Substitutions in a minibinder against an ANTAR domain protein

The target was an ANTAR domain-containing protein from Nocardiaceae, possibly a single domain of it, with this sequence: MTSRGPASRTDLDIATGVLVGVRGGSVAQAVEDLLATARDNRVSLFELSRTVITIAEGRDGGEPETRRVALARWGTALATEEELIGS

Its site was mostly helical, a surface of small and aliphatic residues with some charged side chains and adjoining loops.

The binder was a 93-residue minibinder that faced this site with its third and fourth helices. It began as: PTPEEVLRALLSYRSKSVKRVLRSALRGLIKAVRNGGDVREVANKALRDLVEVGVKEGFGTKFYAHAFLMERMLLSLADRGKIKELEKLEKLV

The structures and outcomes described here came from a structural model, and are plausible predictions that no experiment has verified. Each candidate was made by substitution in the best binder so far, called the baseline, and was compared with it.

The first candidate had serine in place of Asn44, a helix 3 residue that rested against the target's Glu57. With this swap the design ended up a far weaker predicted binder. No reliable bound arrangement emerged, so the cause was uncertain, though serine may have been too short to keep the contact.

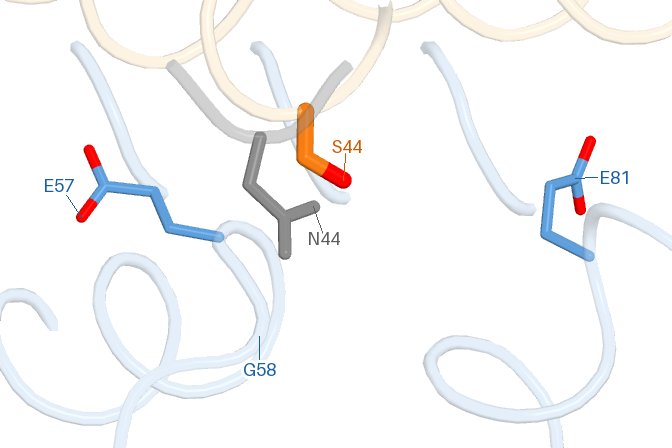
Serine (orange) in place of Asn44 (gray), with the target's Glu57, Gly58 and Glu81 in blue. The close-ups each come from a single predicted structure, whose polar contacts are dashed; the text goes by what most predictions agree on, which may be fewer bonds.

On helix 4, tyrosine was tried in place of Phe68, whose ring sat among the target's Val18, Val22, Ala56 and Leu78. This substitution yielded a much looser binder in the model, with no dependable placement on the target. Tyrosine adds only a hydroxyl, which was probably costly to bury among nonpolar side chains.

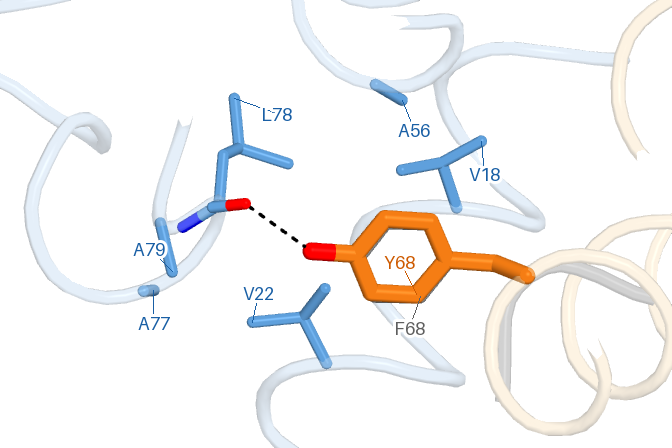
Tyrosine in place of Phe68, with the target's Val18, Val22, Ala56 and Leu78.

Next came histidine in place of Thr61, which touched the target's Thr16 from helix 4. The mutant was expected to bind far less avidly than the baseline. Its complex could not be modelled with confidence, perhaps because the ring needed more room than threonine.

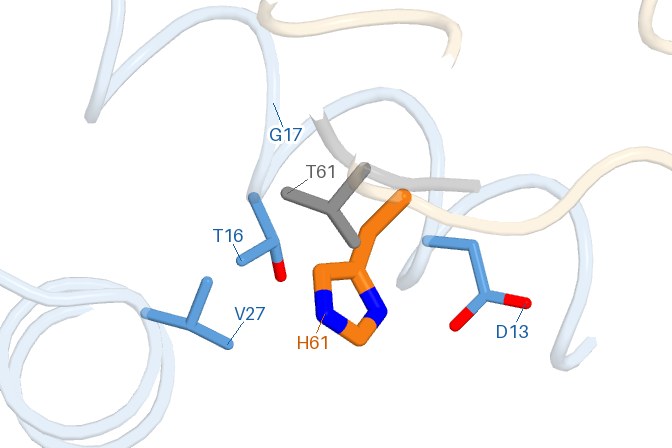
Histidine in place of Thr61, with the target's Asp13, Thr16 and Val27.

Another candidate put arginine in place of Leu69, a helix 4 residue lying over the target's Gly21. The design ended up a far stronger predicted binder and became the baseline. Arg69 kept the glycine contact and added a hydrogen bond to the backbone of the target's Val20. Its long aliphatic stem apparently did leucine's job while its polar tip reached the main chain.

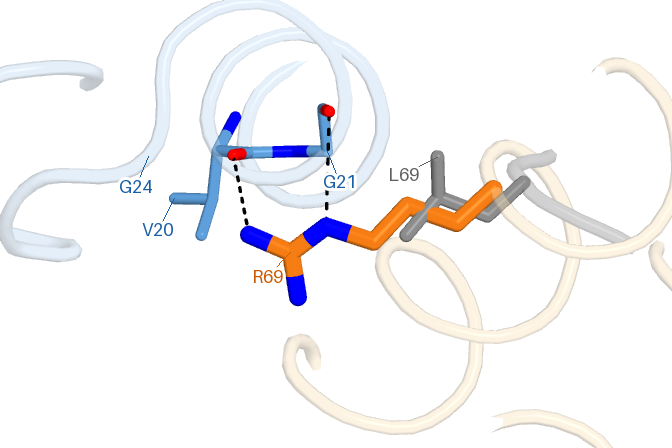
Arginine in place of Leu69, with the target's Val20, Gly21 and Gly24.

Arginine was then tried in place of Tyr64, which covered the target's Ile14 and Gly17 from helix 4. Applied to the new baseline, it yielded much looser computed binding. No trustworthy complex was obtained, but a flexible, charged side chain was plausibly a poor match for this nonpolar patch.

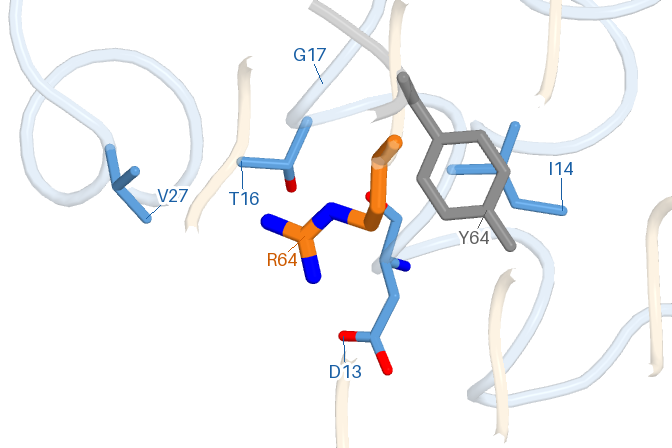
Arginine in place of Tyr64, with the target's Asp13, Ile14 and Gly17.

The next substitution was leucine in place of Arg72, a helix 4 residue hydrogen bonded to the target's backbone at Ala56 and Leu78. This mutant was predicted to bind far less avidly than the baseline. Leu72 made no lasting contact with the target, presumably because it lacked arginine's reach and its side-chain hydrogen bond donors.

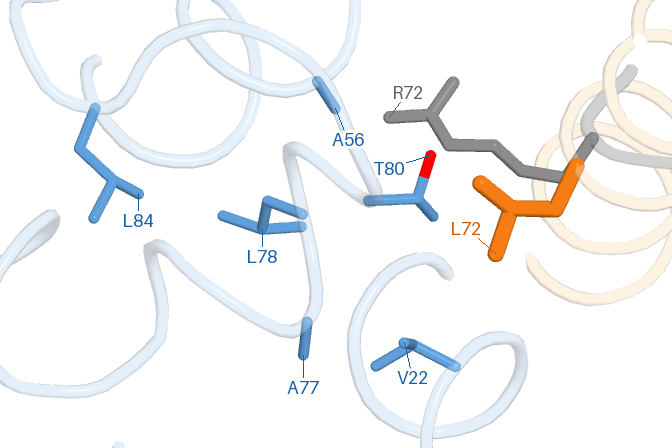
Leucine in place of Arg72, with the target's Ala56, Ala77 and Leu78.

Two helix 4 substitutions came together, valine in place of Ser76 and lysine in place of Asp79. Neither old residue had touched the target consistently. With both swapped in, the design ended up a stronger predicted binder, and both were carried forward. Val76 leaned on the target's Glu81, and Lys79 formed a salt bridge with that same glutamate. Added packing or better charge pairing could have helped, and this candidate alone could not separate them.

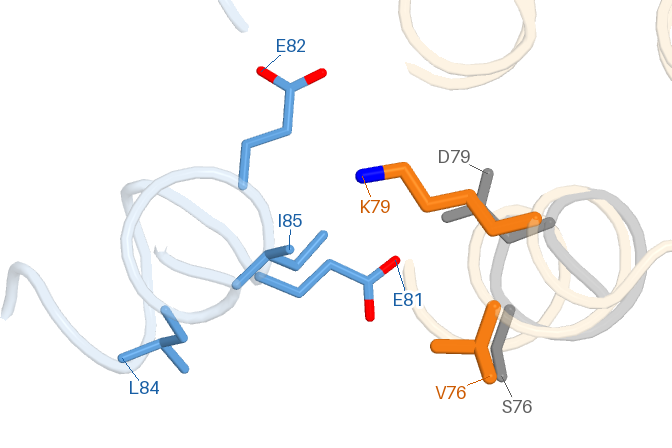
Valine in place of Ser76 and lysine in place of Asp79, with the target's Glu81, Glu82, Leu84 and Ile85.

Phenylalanine in place of Tyr64 removed the hydroxyl from the ring that lay on the target's Ile14 and Gly17. It yielded a looser binder in the model, and tyrosine stayed. Phe64 kept only the Ile14 contact, while the binder's Val55 gained contacts with the target's Thr10 and Ile14. The hydroxyl may have helped to position the ring, although no hydrogen bond to the target was seen for it.

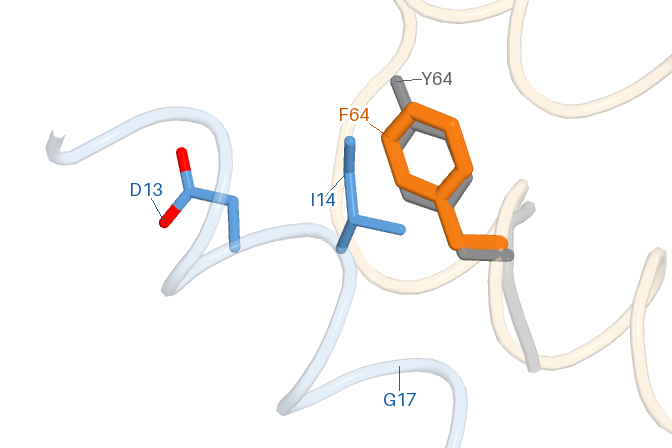
Phenylalanine in place of Tyr64, with the target's Asp13, Ile14 and Gly17.

Valine in place of Tyr64 offered the same two target residues a small, branched side chain. The mutant was expected to bind much less avidly than the baseline. Val64 still touched both, and the binder's Val55 reached the target's Ile14, but the binder's Thr61 lost a hydrogen bond to the backbone of the target's Asp13. The smaller residue may have let the helix settle differently.

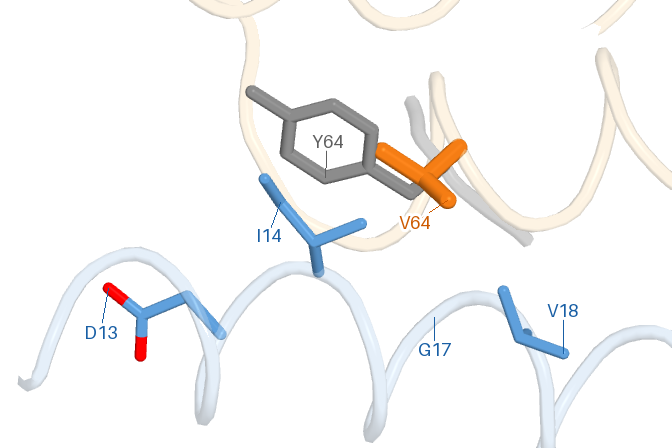
Valine in place of Tyr64, with the target's Asp13, Ile14, Gly17 and Val18.

Alanine was then put in place of Lys79, the salt bridge partner of the target's Glu81. The design ended up with about the same predicted binding as the baseline, which kept its lysine. Ala79 had no regular partner, while the binder's Leu75 picked up the target's Thr80. The salt bridge thus seemed dispensable, suggesting that the earlier gain came from Val76, from removing Asp79 near an acidic stretch of the target, or from both.

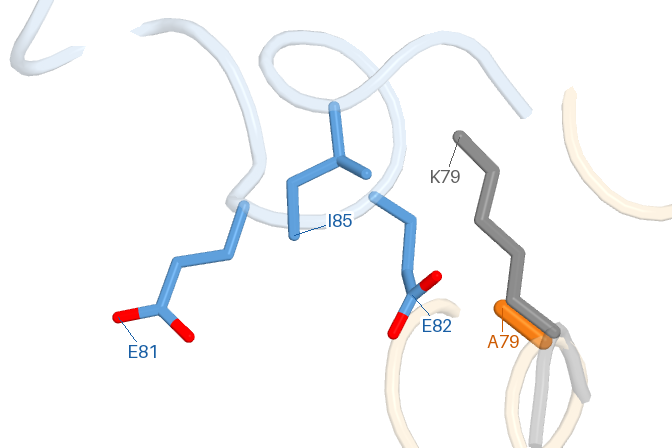
Alanine in place of Lys79, with the target's Glu81, Glu82 and Ile85.

Another candidate combined lysine in place of Arg48 with proline in place of Thr61. Arg48, on helix 3, had lain against the target's Glu57 and Arg59 and hydrogen bonded to the Glu57 backbone. Thr61 had bonded to the backbone of the target's Asp13 and touched its Thr16 and Val27. The pair yielded looser computed binding and was not kept. Lys48 only grazed Glu57, and Pro61 touched all three of threonine's partners without the hydrogen bond, while the binder's Val55 met the target's Thr10. Either lost hydrogen bond could have mattered.

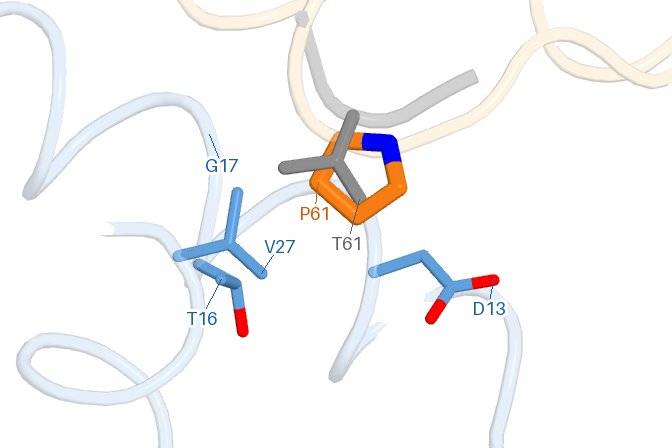
Proline in place of Thr61, with the target's Asp13, Thr16 and Val27.

Valine was tried in place of Arg72, which in this baseline only brushed the target's Ala77 and Leu78. The mutant was predicted to bind less avidly. Val72 held no stable contact, and the binder's Arg69 lost a hydrogen bond to the backbone of the target's Gly21. As with leucine, a shorter nonpolar side chain seemed unable to span the gap.

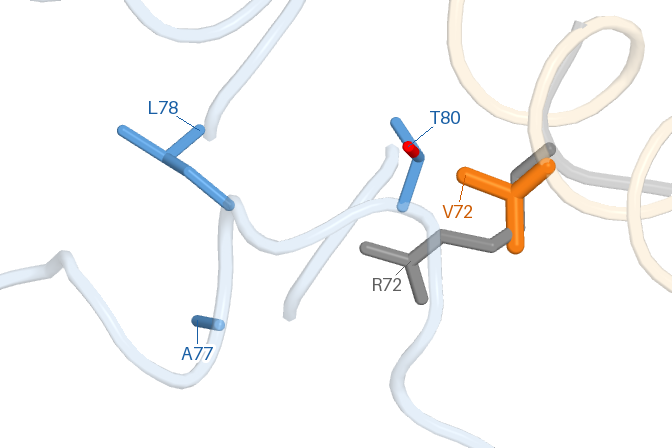
Valine in place of Arg72, with the target's Ala77, Leu78 and Thr80.

On helix 3, tyrosine went in place of Arg40, which lay against the target's Glu82 and formed a salt bridge with it. The design ended up a far weaker binder than the baseline in the model. Tyr40 scarcely reached the target's Glu81, and the hydrogen bond from the binder's Thr61 to the target's Asp13 disappeared. A neutral ring probably could not replace a positive charge beside these glutamates.

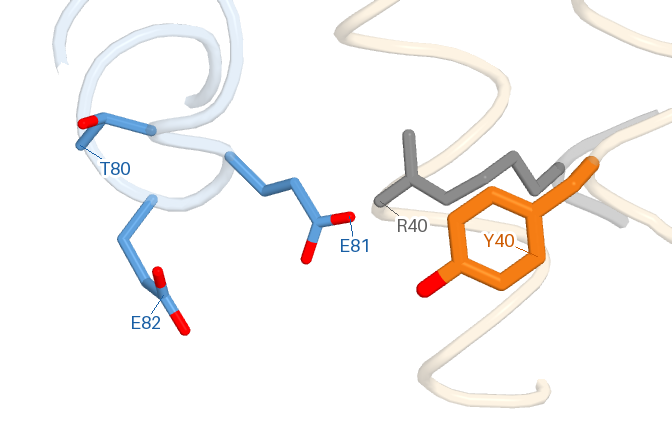
Tyrosine in place of Arg40, with the target's Thr80, Glu81 and Glu82.

Methionine in place of Tyr64 set a flexible nonpolar chain where the ring had met the target's Ile14 and Gly17. It yielded much looser predicted binding than the baseline. Met64 retained both contacts, and the binder's Val55 gained the target's Thr10 and Ile14, so the contacts did not explain the loss. Tyrosine's flat, rigid shape may have counted for more than simply touching these residues.

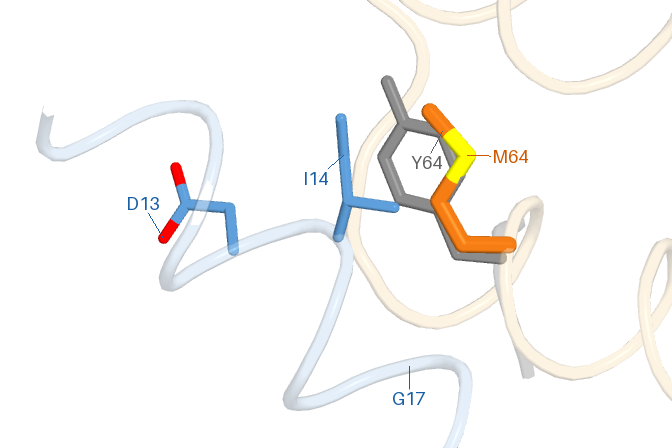
Methionine in place of Tyr64, with the target's Asp13, Ile14 and Gly17.

Aspartate in place of Glu52 shortened a helix 3 residue that had no persistent target contact. The mutant was expected to bind much as the baseline did, and it was not adopted. Asp52 also stayed clear of the target, so a change that preserved the charge likely had little to disturb.

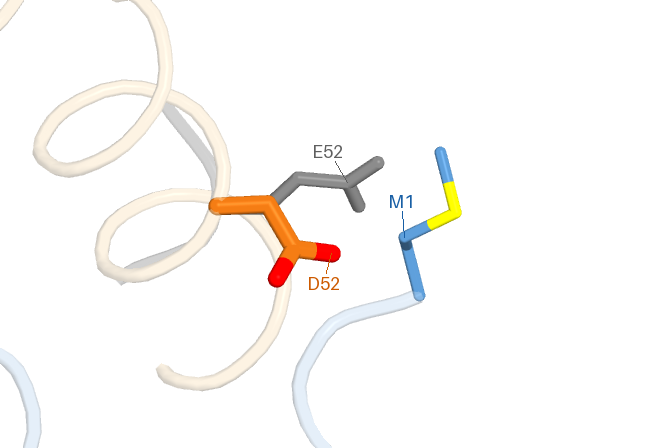
Aspartate in place of Glu52, with the target's Met1.

Isoleucine was put in place of Leu47, which sat against the target's Ala56 and Glu57 from helix 3. The design ended up a stronger predicted binder and became the baseline. Ile47 itself touched only Glu57. Elsewhere, the binder's Arg48 gained a hydrogen bond to the backbone of the target's Gly58, its Arg72 took over from its Phe68 in touching the target's Val22, and its Asn44 left the target's Glu57. The benefit probably lay in this small resettling of the interface.

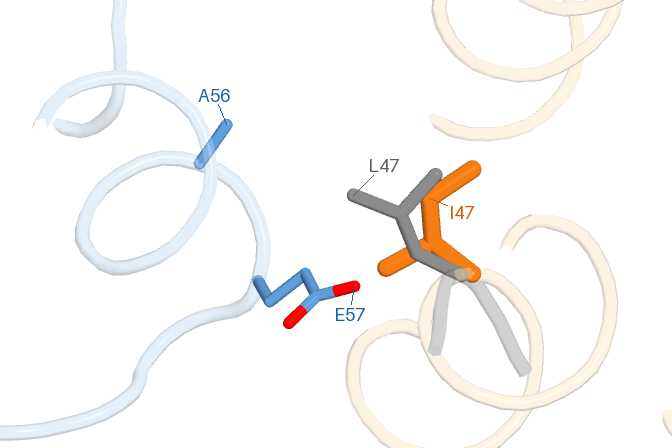
Isoleucine in place of Leu47, with the target's Ala56 and Glu57.

Histidine was tried in place of Ala65, a helix 4 residue in contact with the target's Gly17 and Val20. The mutant was predicted to bind far less avidly than the baseline. His65 kept only Val20, the binder's Val51 lost the target's Ile14, and the binder's Arg72 lost its hydrogen bond to the backbone of the target's Leu78. The larger side chain likely wedged the helices apart.

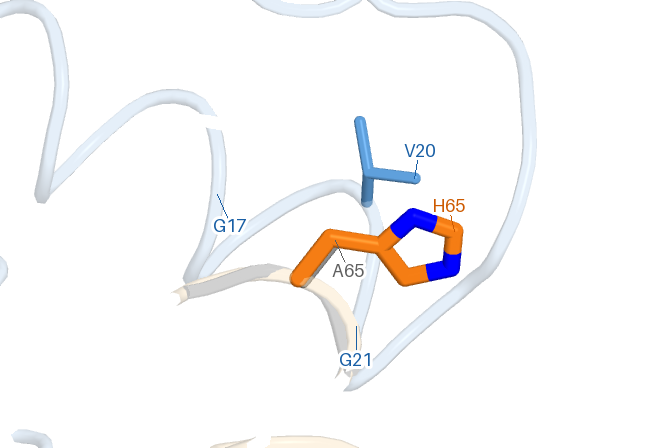
Histidine in place of Ala65, with the target's Gly17, Val20 and Gly21.

The best design overall carried isoleucine in place of Leu47, arginine in place of Leu69, valine in place of Ser76 and lysine in place of Asp79. It had a confidently modelled interface and was predicted to bind far better than the start. Its sequence was: PTPEEVLRALLSYRSKSVKRVLRSALRGLIKAVRNGGDVREVANKAIRDLVEVGVKEGFGTKFYAHAFRMERMLLVLAKRGKIKELEKLEKLV

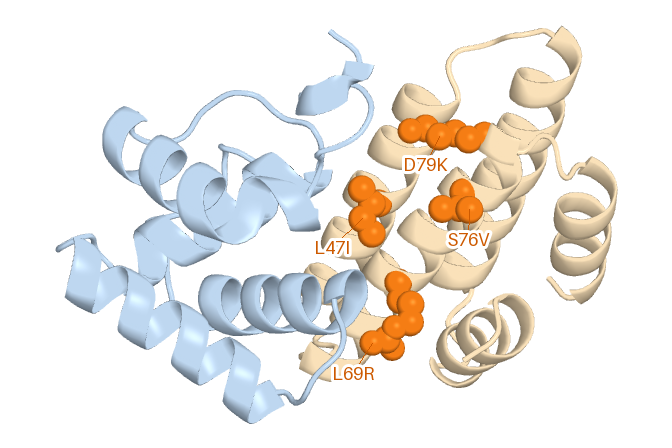
The whole final complex, with the target in pale blue, the binder in pale orange and the side chains that differ from the start as orange spheres.

For this target, the predictions favored a closely fitted core on the binder's helix 4. That meant Tyr64 over the target's Ile14, a small Ala65 against the target's Gly17 and Val20, Phe68 on the target's Val18 and Ala56, and a compact Thr61 hydrogen bonded to the backbone of the target's Asp13. They disfavored histidine's bulk at binder positions 61 and 65, a hydroxyl on the ring at 68, and every replacement tried for Tyr64, with phenylalanine costing least.

Around that core, the predictions favored long hydrogen bond donors that could reach the target's backbone: arginine at binder positions 69 and 72, and possibly at 48, which was never varied alone. On helix 3 they preferred Arg40 beside the target's Glu81 and Glu82, isoleucine over leucine at 47, and asparagine over serine at 44. Valine at 76 was favored together with lysine or alanine at 79, although neither position held a steady contact in the final model, and position 52 accepted either acidic residue. The changes to avoid at this rim were shorter nonpolar side chains at 69 and 72, and a neutral ring in place of the charge at 40.